# Redesigning a minibinder against a BUB1 N-terminal domain-containing protein

The target is a BUB1 N-terminal domain-containing protein from Mortierellaceae.

Target sequence: MQQHQDPSHQDHQETASPVNIDHIVNDKENIQPIREGRSAQTLSHLFATQLNDRVQELQQQHQQFQHDIEHSEDDDDPLDIHVRYIQWIVENYPQGAGQGHDSNLLPVLEQAMKAFKGDERYRNDPRYVRFYVQYSGIVEDPDHIFKFMMANNIGIQLAMLYEEYAEYLEDMEE

Starting binder: PPPPPPPPPHDAERFERLNRRPKAAFPDPEANHELLRELIRALKRAARAYRKDDGDTEEIEEEFEDILELIKEFIVP

The two are predicted to dock like this:
Amino acid sequence: MQQHQDPSHQDHQETASPVNIDHIVNDKENIQPIREGRSAQTLSHLFATQLNDRVQELQQQHQQFQHDIEHSEDDDDPLDIHVRYIQWIVENYPQGAGQGHDSNLLPVLEQAMKAFKGDERYRNDPRYVRFYVQYSGIVEDPDHIFKFMMANNIGIQLAMLYEEYAEYLEDMEE
Amino acid sequence: PPPPPPPPPHDAERFERLNRRPKAAFPDPEANHELLRELIRALKRAARAYRKDDGDTEEIEEEFEDILELIKEFIVP
Repeated sequence: MQQHQDPSHQDHQETASPVNIDHIVNDKENIQPIREGRSAQTLSHLFATQLNDRVQELQQQHQQFQHDIEHSEDDDDPLDIHVRYIQWIVENYPQGAGQGHDSNLLPVLEQAMKAFKGDERYRNDPRYVRFYVQYSGIVEDPDHIFKFMMANNIGIQLAMLYEEYAEYLEDMEE
Repeated sequence: PPPPPPPPPHDAERFERLNRRPKAAFPDPEANHELLRELIRALKRAARAYRKDDGDTEEIEEEFEDILELIKEFIVP
């Protein structure tokens, strides 16, 4: 205690579970009394390094998808890269797909919906219509999205539009 | 000078009509719930029709217009 600058050593949660301590947040074992202050500092640095590496990997993947989108105009199926990008986001940011600060899901969905709005190839393509359904699950007013789809003839020839809107209305009824 | 080009067929005008507040709000909550259930049933009928039907465009358009009419009568709290 004395050799550490811990302010006051307070009651810490002494859980038996080692998993609880994989947070280096705990002020002891970090908690930590230990001349292992050096060891705790080393572990803290390793976690920070791993988090930074993952953040950089994710950022590089975002940049790669955006690059691929910019070069997809002449593809036979330019929708496909948008589908893959959104699927990748959902897989790599599960807790906050629509509300995560770092995922960019909302702007990426908006980019995809806007890019092909008015494109007759995709107006009733289930992949394109699915973007709107995903978006409706994220926004405050899904009713607005379904009415936008009907006003713009998006998915009006797919059972999916009517099923999803009915399901939304049933949930709202409760 | 020539008039501006006509708006695209999927412009925002239909959207604004669909988002108008309904005029026919019922004071009775049970009547409002019945309108909501009618809309849900109409949507489910349309879903079944589109799953099975690659046929008559005019009948499909009529089903869609019926849904739009119910939306205009739909009462949201």

All structures and binding outcomes here are computer predictions, not measurements.

## Round 1: Ile40→Leu

Q: Ile40, in binder helix 2, rests against target Leu169 and Glu170. What happens when it becomes leucine?

A: Computed binding drops sharply, and the starting design stays. The variant has no reliable placement on the target. Both side chains are hydrophobic and equal in size, so isoleucine's branching near the backbone may be what fits here.

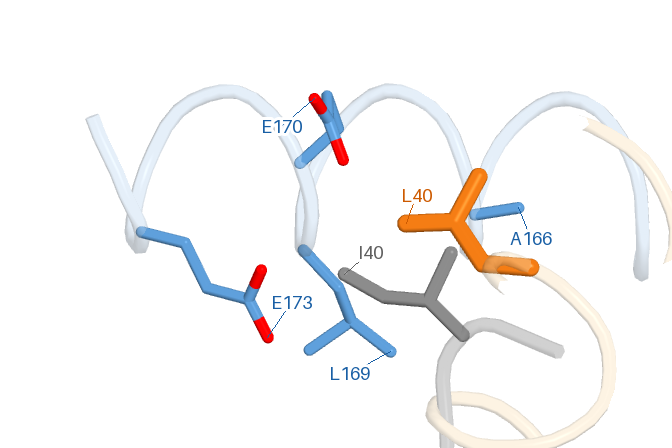
Binder Ile40→Leu, with the old side chain in gray, the new one in orange, and target Ala166, Leu169, Glu170 and Glu173 in blue. Only one of the repeated predictions is pictured each time, with dashes for its possible hydrogen bonds; the text follows the consensus of the predictions, so the two can differ.

## Round 2: Pro7→Leu and Lys44→Arg

Q: Binder loop residue Pro7 has no lasting target contact, while Lys44 in helix 2 touches target Ala166 and forms a salt bridge with Glu170. How do leucine and arginine fare in their places?

A: The pair is predicted to bind far worse and is dropped. No dependable bound structure emerges, and neither replacement can be blamed individually.

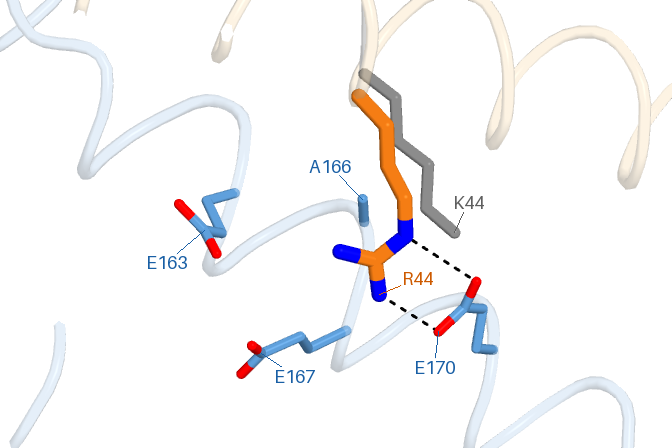
Binder Lys44→Arg beside target Glu163, Ala166, Glu167 and Glu170.

## Round 3: Leu68→Ala

Q: Leu68, in binder helix 3, makes no consistent contact with the target. What does shortening it to alanine do?

A: The modelled interaction gets stronger, and Ala68 is carried forward. Alanine does not engage the target either, but the binder repositions. Its His33 gains a hydrogen bond to target Glu173, its Ile71 meets target Tyr165, and its Val76 meets target Asp143, while its Arg14 leaves target Ala151 and Asn153. The benefit seems indirect, perhaps arising from how the binder's helices settle together.

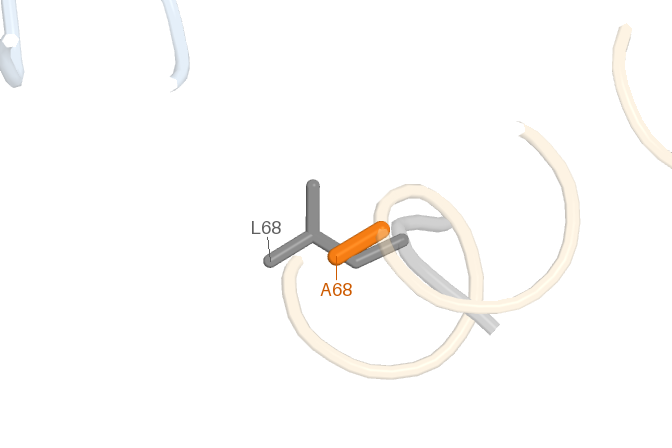
Binder Leu68→Ala, with no target residue close enough to draw.

## Round 4: Tyr50→Leu

Q: Tyr50, in binder helix 2, hydrogen-bonds to the backbone of target Ile156 and lies against that residue, Gln157, Ala159 and Tyr162. How does leucine compare?

A: Leucine is predicted to improve binding and joins Ala68 in the best design so far. It gives up target Ile156, keeps the other neighbours and adds Leu158, while binder Ala47 gains contact with target Ala159. A compact hydrophobic side chain may suit this junction of loop and helix better than a polar-tipped ring.

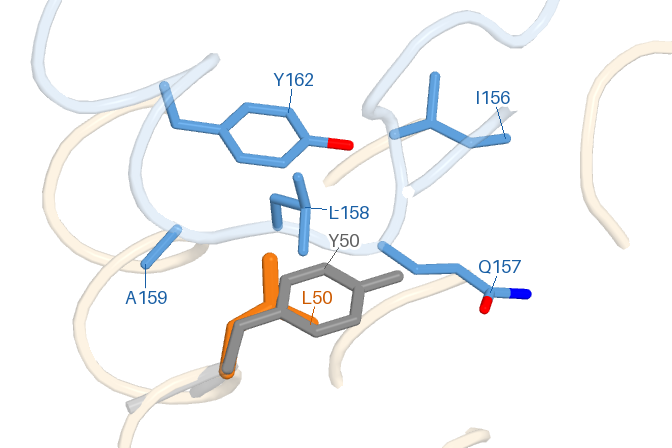
Binder Tyr50→Leu among target Ile156, Gln157, Leu158, Ala159 and Tyr162.

## Round 5: Lys72→Val

Q: Lys72, in binder helix 3, has no regular partner on the target. What follows from placing valine there?

A: Computed binding goes down, so lysine stays. Valine finds no partner either, and the binder moves, separating its Phe74 from target Met172 and its Val76 from target Asp143. Valine is a poor helix former and may unsettle the tail carrying those two binder residues.

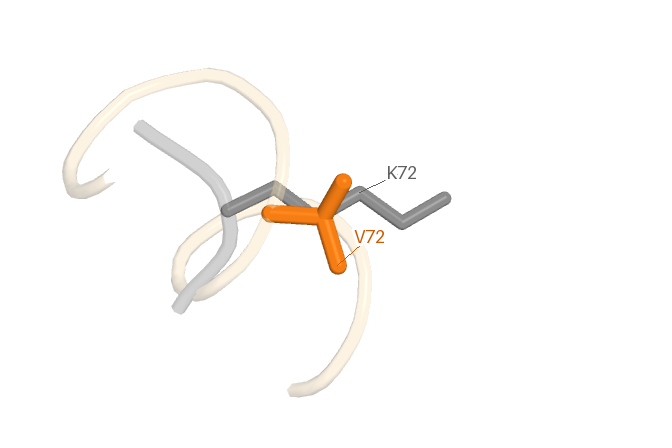
Binder Lys72→Val, with no target residue within drawing range.

## Round 6: Glu16→Met

Q: Glu16, in binder helix 1, does not consistently touch the target. Does exchanging it for uncharged methionine matter?

A: The replacement is predicted to be neutral and is not kept. Methionine also stays out of the interface, which probably explains the result.

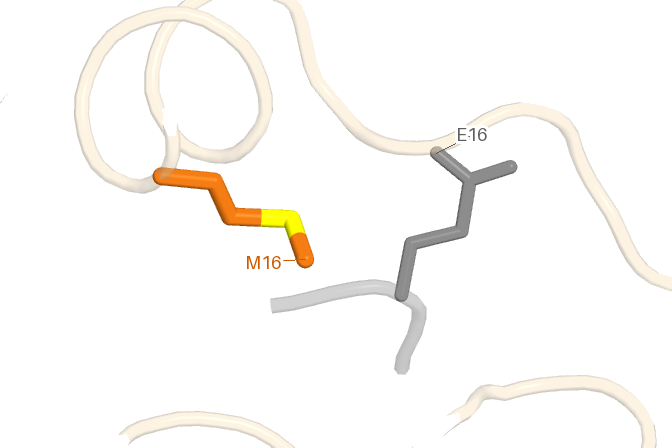
Binder Glu16→Met, with the old binder overlaid on the new pose and no target residue near enough to draw.

## Round 7: His10→Ala

Q: His10, also in binder helix 1, lacks a stable target contact. What is the effect of alanine?

A: Computed binding is about the same, and His10 remains. Alanine has no stable contact either, suggesting that this side chain contributes little.

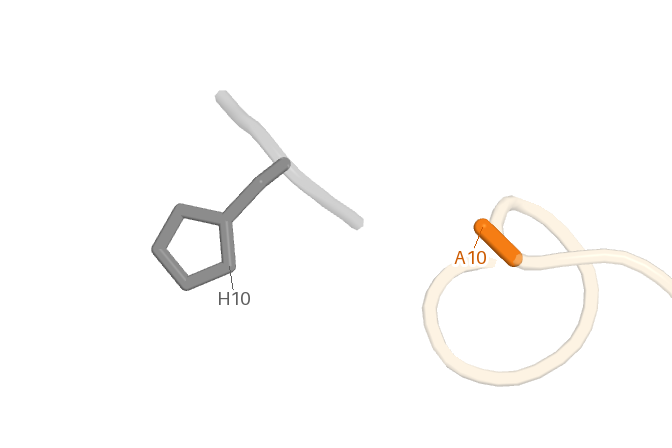
Binder His10→Ala, with the old binder overlaid on the new pose and no target residue in range.

## Round 8: Leu39→Phe

Q: Leu39, in binder helix 2, leans on target Leu169. How does phenylalanine do here?

A: The modelled interaction gets much weaker, so leucine is retained. The ring reaches target Tyr165 as well as Leu169, but the binder shifts. Its Phe64 loses target Ile156, and its Ile67 loses target Met150 and Tyr162. The added bulk seems to gain a local contact by levering helix 3 out of position.

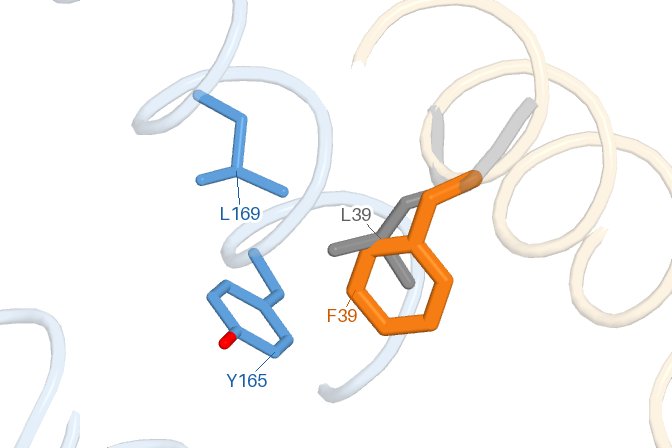
Binder Leu39→Phe next to target Tyr165 and Leu169.

## Round 9: Leu36→Thr

Q: Leu36, in binder helix 2, contacts target Leu169 and Glu173. What does threonine change?

A: It is predicted to impair binding and is set aside. Threonine touches only Glu173. As the binder moves, its Arg37 loses a salt bridge to that residue, and its tail releases target Met172 and Asp143. A short, polar side chain probably cannot cover target Leu169 as leucine does.

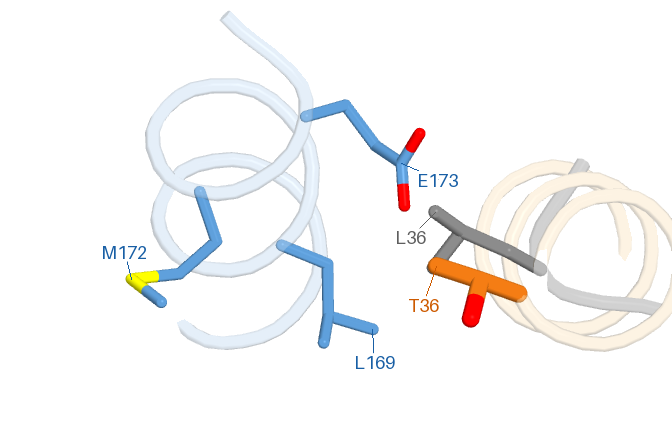
Binder Leu36→Thr near target Leu169, Met172 and Glu173.

## Round 10: Asp11→Glu and Leu43→Ala

Q: Binder Asp11 in helix 1 has no persistent target contact, whereas Leu43 in helix 2 sits against target Tyr162, Tyr165 and Ala166. What if they become glutamate and alanine?

A: Computed binding falls steeply, and neither is adopted. The binder cannot be placed with confidence. Lost hydrophobic packing at position 43 may matter in this particular sequence, but the two replacements' effects cannot be separated.

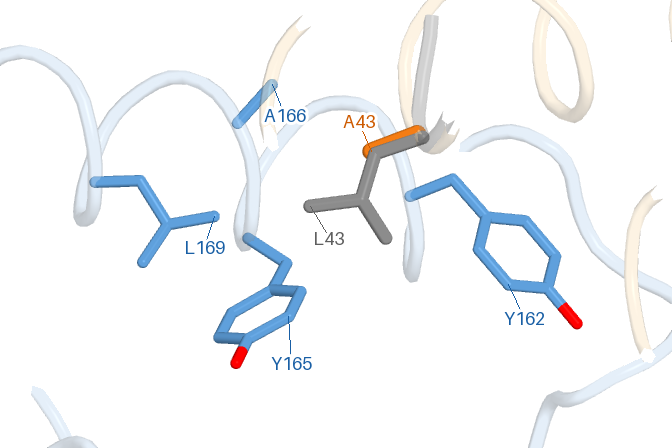
Binder Leu43→Ala facing target Tyr162, Tyr165, Ala166 and Leu169.

## Round 11: Ala47→Arg

Q: Ala47, in binder helix 2, touches target Ala159 and Glu163. How does positively charged arginine fare there?

A: It is predicted to be strongly deleterious, so alanine stays. No trustworthy bound arrangement appears. Although arginine could in principle pair with the target's glutamate, there is probably too little room for it.

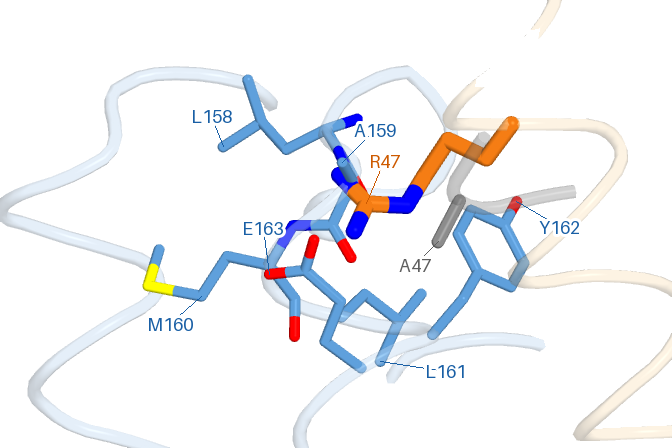
Binder Ala47→Arg, overlaid on the earlier design's pose, with target residues Leu158 through Glu163.

## Round 12: Pro9→Lys and Phe74→Tyr

Q: Binder Pro9 in helix 1 has no settled target partner, and Phe74 in the tail loop rests on target Met172. What do lysine and tyrosine bring, respectively?

A: The modelled interaction is essentially unchanged, and the pair is not kept. Lys9 gains no partner, while Tyr74 preserves the methionine contact, suggesting that either aromatic ring can serve.

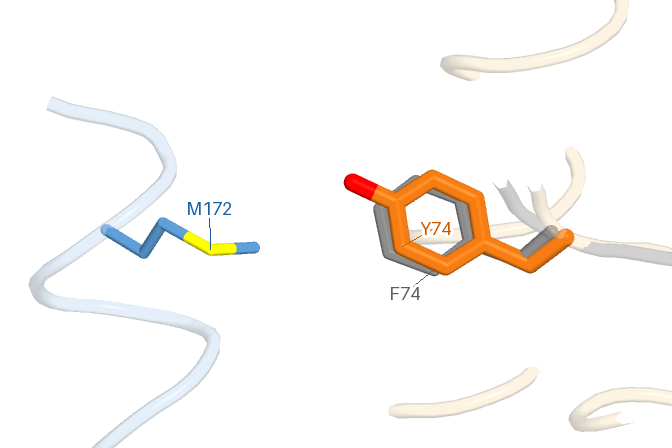
Binder Phe74→Tyr beside target Met172.

## Round 13: Leu43→Ala and Ile71→Gly

Q: Binder Leu43 in helix 2 contacts target Tyr162, Tyr165 and Ala166, and binder Ile71 in helix 3 contacts target Lys147 and Tyr165. What happens when they shrink to alanine and glycine?

A: Computed binding goes up, and both enter the best design so far. Ala43 touches only target Ala166, Gly71 makes a backbone hydrogen bond to target Lys147, and binder Ile67 now reaches target Tyr165. Binder His33 loses its hydrogen bond to target Glu173, and binder Leu39 and Ala47 lose target Leu169 and Ala159, respectively.

Trimming both helices together may let them settle differently around target Tyr165. Ala43 also belongs to the unfavorable pair in round 10, so its value may depend on the accompanying replacement.

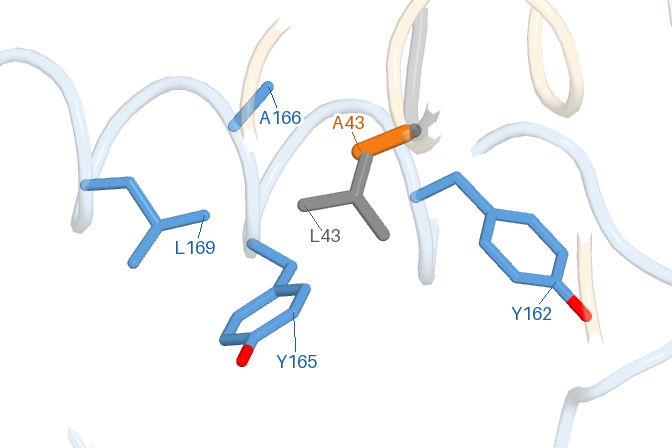
Binder Leu43→Ala with target Tyr162, Tyr165, Ala166 and Leu169.

## Round 14: Phe64→Gly

Q: Phe64, in binder helix 3, nestles against target Met150, Ile156 and Tyr162. What comes of removing its side chain?

A: The glycine variant is predicted to bind worse, and Phe64 stays. Glycine holds no lasting target contact, and the binder shifts. The ring probably helps by covering this hydrophobic patch.

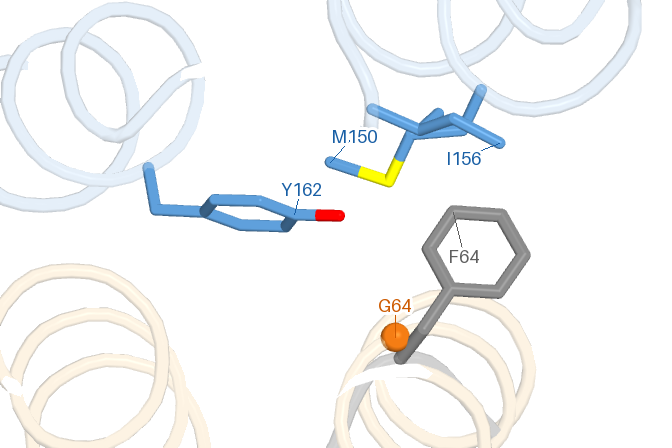
Binder Phe64→Gly opposite target Met150, Ile156 and Tyr162.

## Round 15: Lys44→Arg

Q: Binder Lys44 still touches target Ala166 and pairs with Glu170. What does arginine do on its own?

A: Computed binding holds about level, and lysine is retained. The binder moves, but arginine keeps both the alanine contact and the salt bridge. Either long, positive side chain appears adequate in this design.

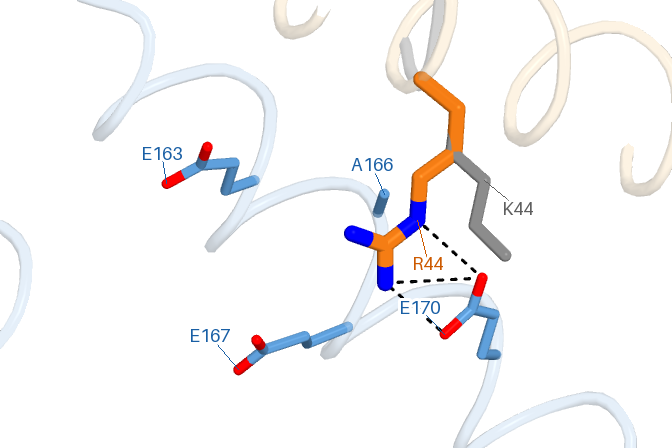
Binder Lys44→Arg near target Glu163, Ala166, Glu167 and Glu170.

## Round 16: Lys44→Arg and Lys72→Val

Q: Binder Lys44 engages target Ala166 and Glu170, while binder Lys72 lies outside the interface. How do arginine at 44 and valine at 72 behave together?

A: The combination is predicted to impair binding severely and is discarded. It yields no reliable complex to inspect. Rounds 5 and 15 make valine the likelier cause, though arginine may add to the loss in combination.

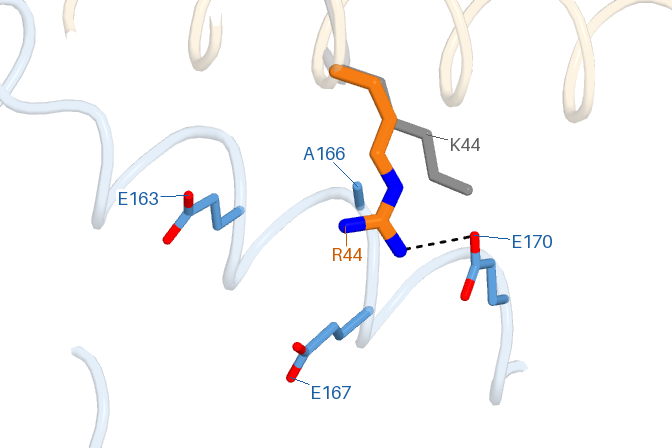
Binder Lys44→Arg alongside target Glu163, Ala166, Glu167 and Glu170.

## Round 17: Lys44→Arg and Phe64→Gly

Q: Binder Lys44 meets target Ala166 and Glu170, and binder Phe64 covers target Met150, Ile156 and Tyr162. What results from arginine at 44 with glycine at 64?

A: The modelled interaction gets weaker, so neither is kept. Arg44 preserves lysine's contacts, but Gly64 only grazes target Tyr162. In the shifted binder, Leu39 regains target Leu169, and Ala68 takes over from Ile67 against target Met150. As in round 14, the missing ring is the probable cause.

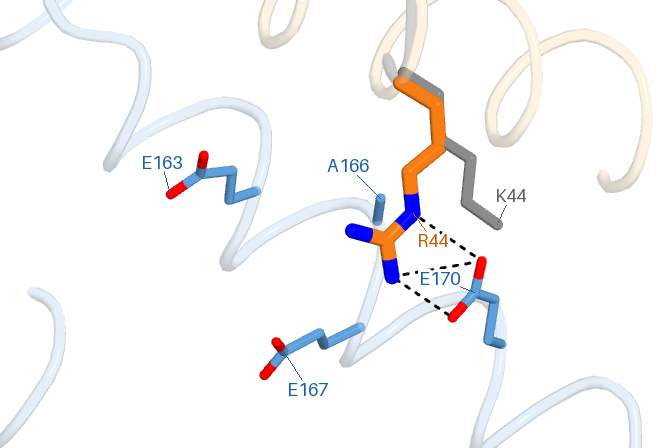
Binder Lys44→Arg with target Glu163, Ala166, Glu167 and Glu170.

## Round 18: Ala47→Val

Q: Ala47, in binder helix 2, now touches just target Glu163. What is the effect of valine?

A: The variant is predicted to bind far worse, and alanine remains. No convincing bound position is found. Since valine and arginine differ so much in chemistry, their extra bulk is the likely shared problem.

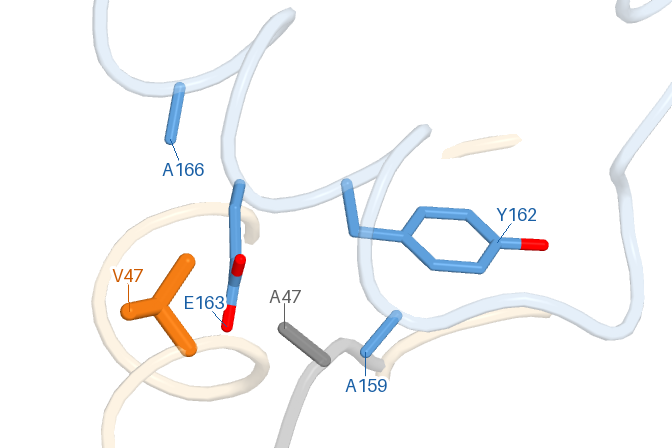
Binder Ala47→Val among target Ala159, Tyr162, Glu163 and Ala166.

## The resulting design

The best design overall carries Leu43→Ala, Tyr50→Leu, Leu68→Ala and Ile71→Gly. It is predicted to bind far better than the starting design, with a confidently modelled interface.

Final binder: PPPPPPPPPHDAERFERLNRRPKAAFPDPEANHELLRELIRAAKRAARALRKDDGDTEEIEEEFEDIAELGKEFIVP

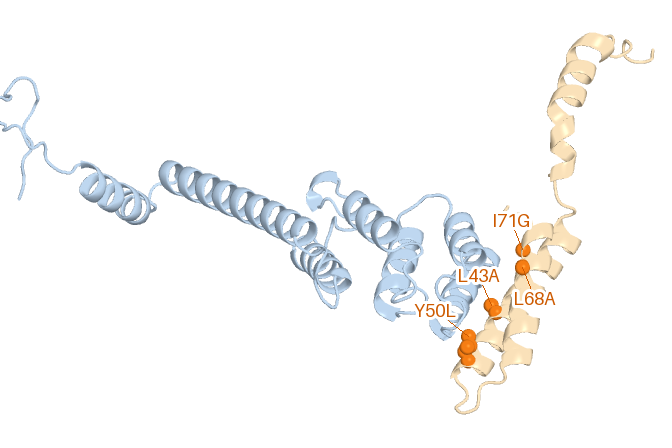
The whole final complex, with the target in pale blue, the binder in pale orange and side chains that differ from the start as orange spheres.

## What this target wants from a binder

The predictions favor an interface carried by binder helices 2 and 3. On helix 2, they favor hydrophobic Leu36 and Ile40 against target Leu169, a small alanine at 47, and leucine at 50 against target Gln157 to Ala159 and Tyr162. Positive side chains at binder positions 44 and 51 pair with target Glu170 and Glu163, respectively, although position 51 is never varied.

On helix 3, they favor Phe64 over target Met150, Ile156 and Tyr162, with binder Ile67 extending the hydrophobic cover to target Tyr165. Small residues are favored at binder position 68 and, as a pair, at 43 and 71. In the tail, an aromatic ring at 74 meets target Met172, and Val76 meets target Asp143.

The predictions argue against enlarging binder Ala47 or removing the ring at 64, and against threonine at 36, phenylalanine at 39, leucine at 40 and valine at 72.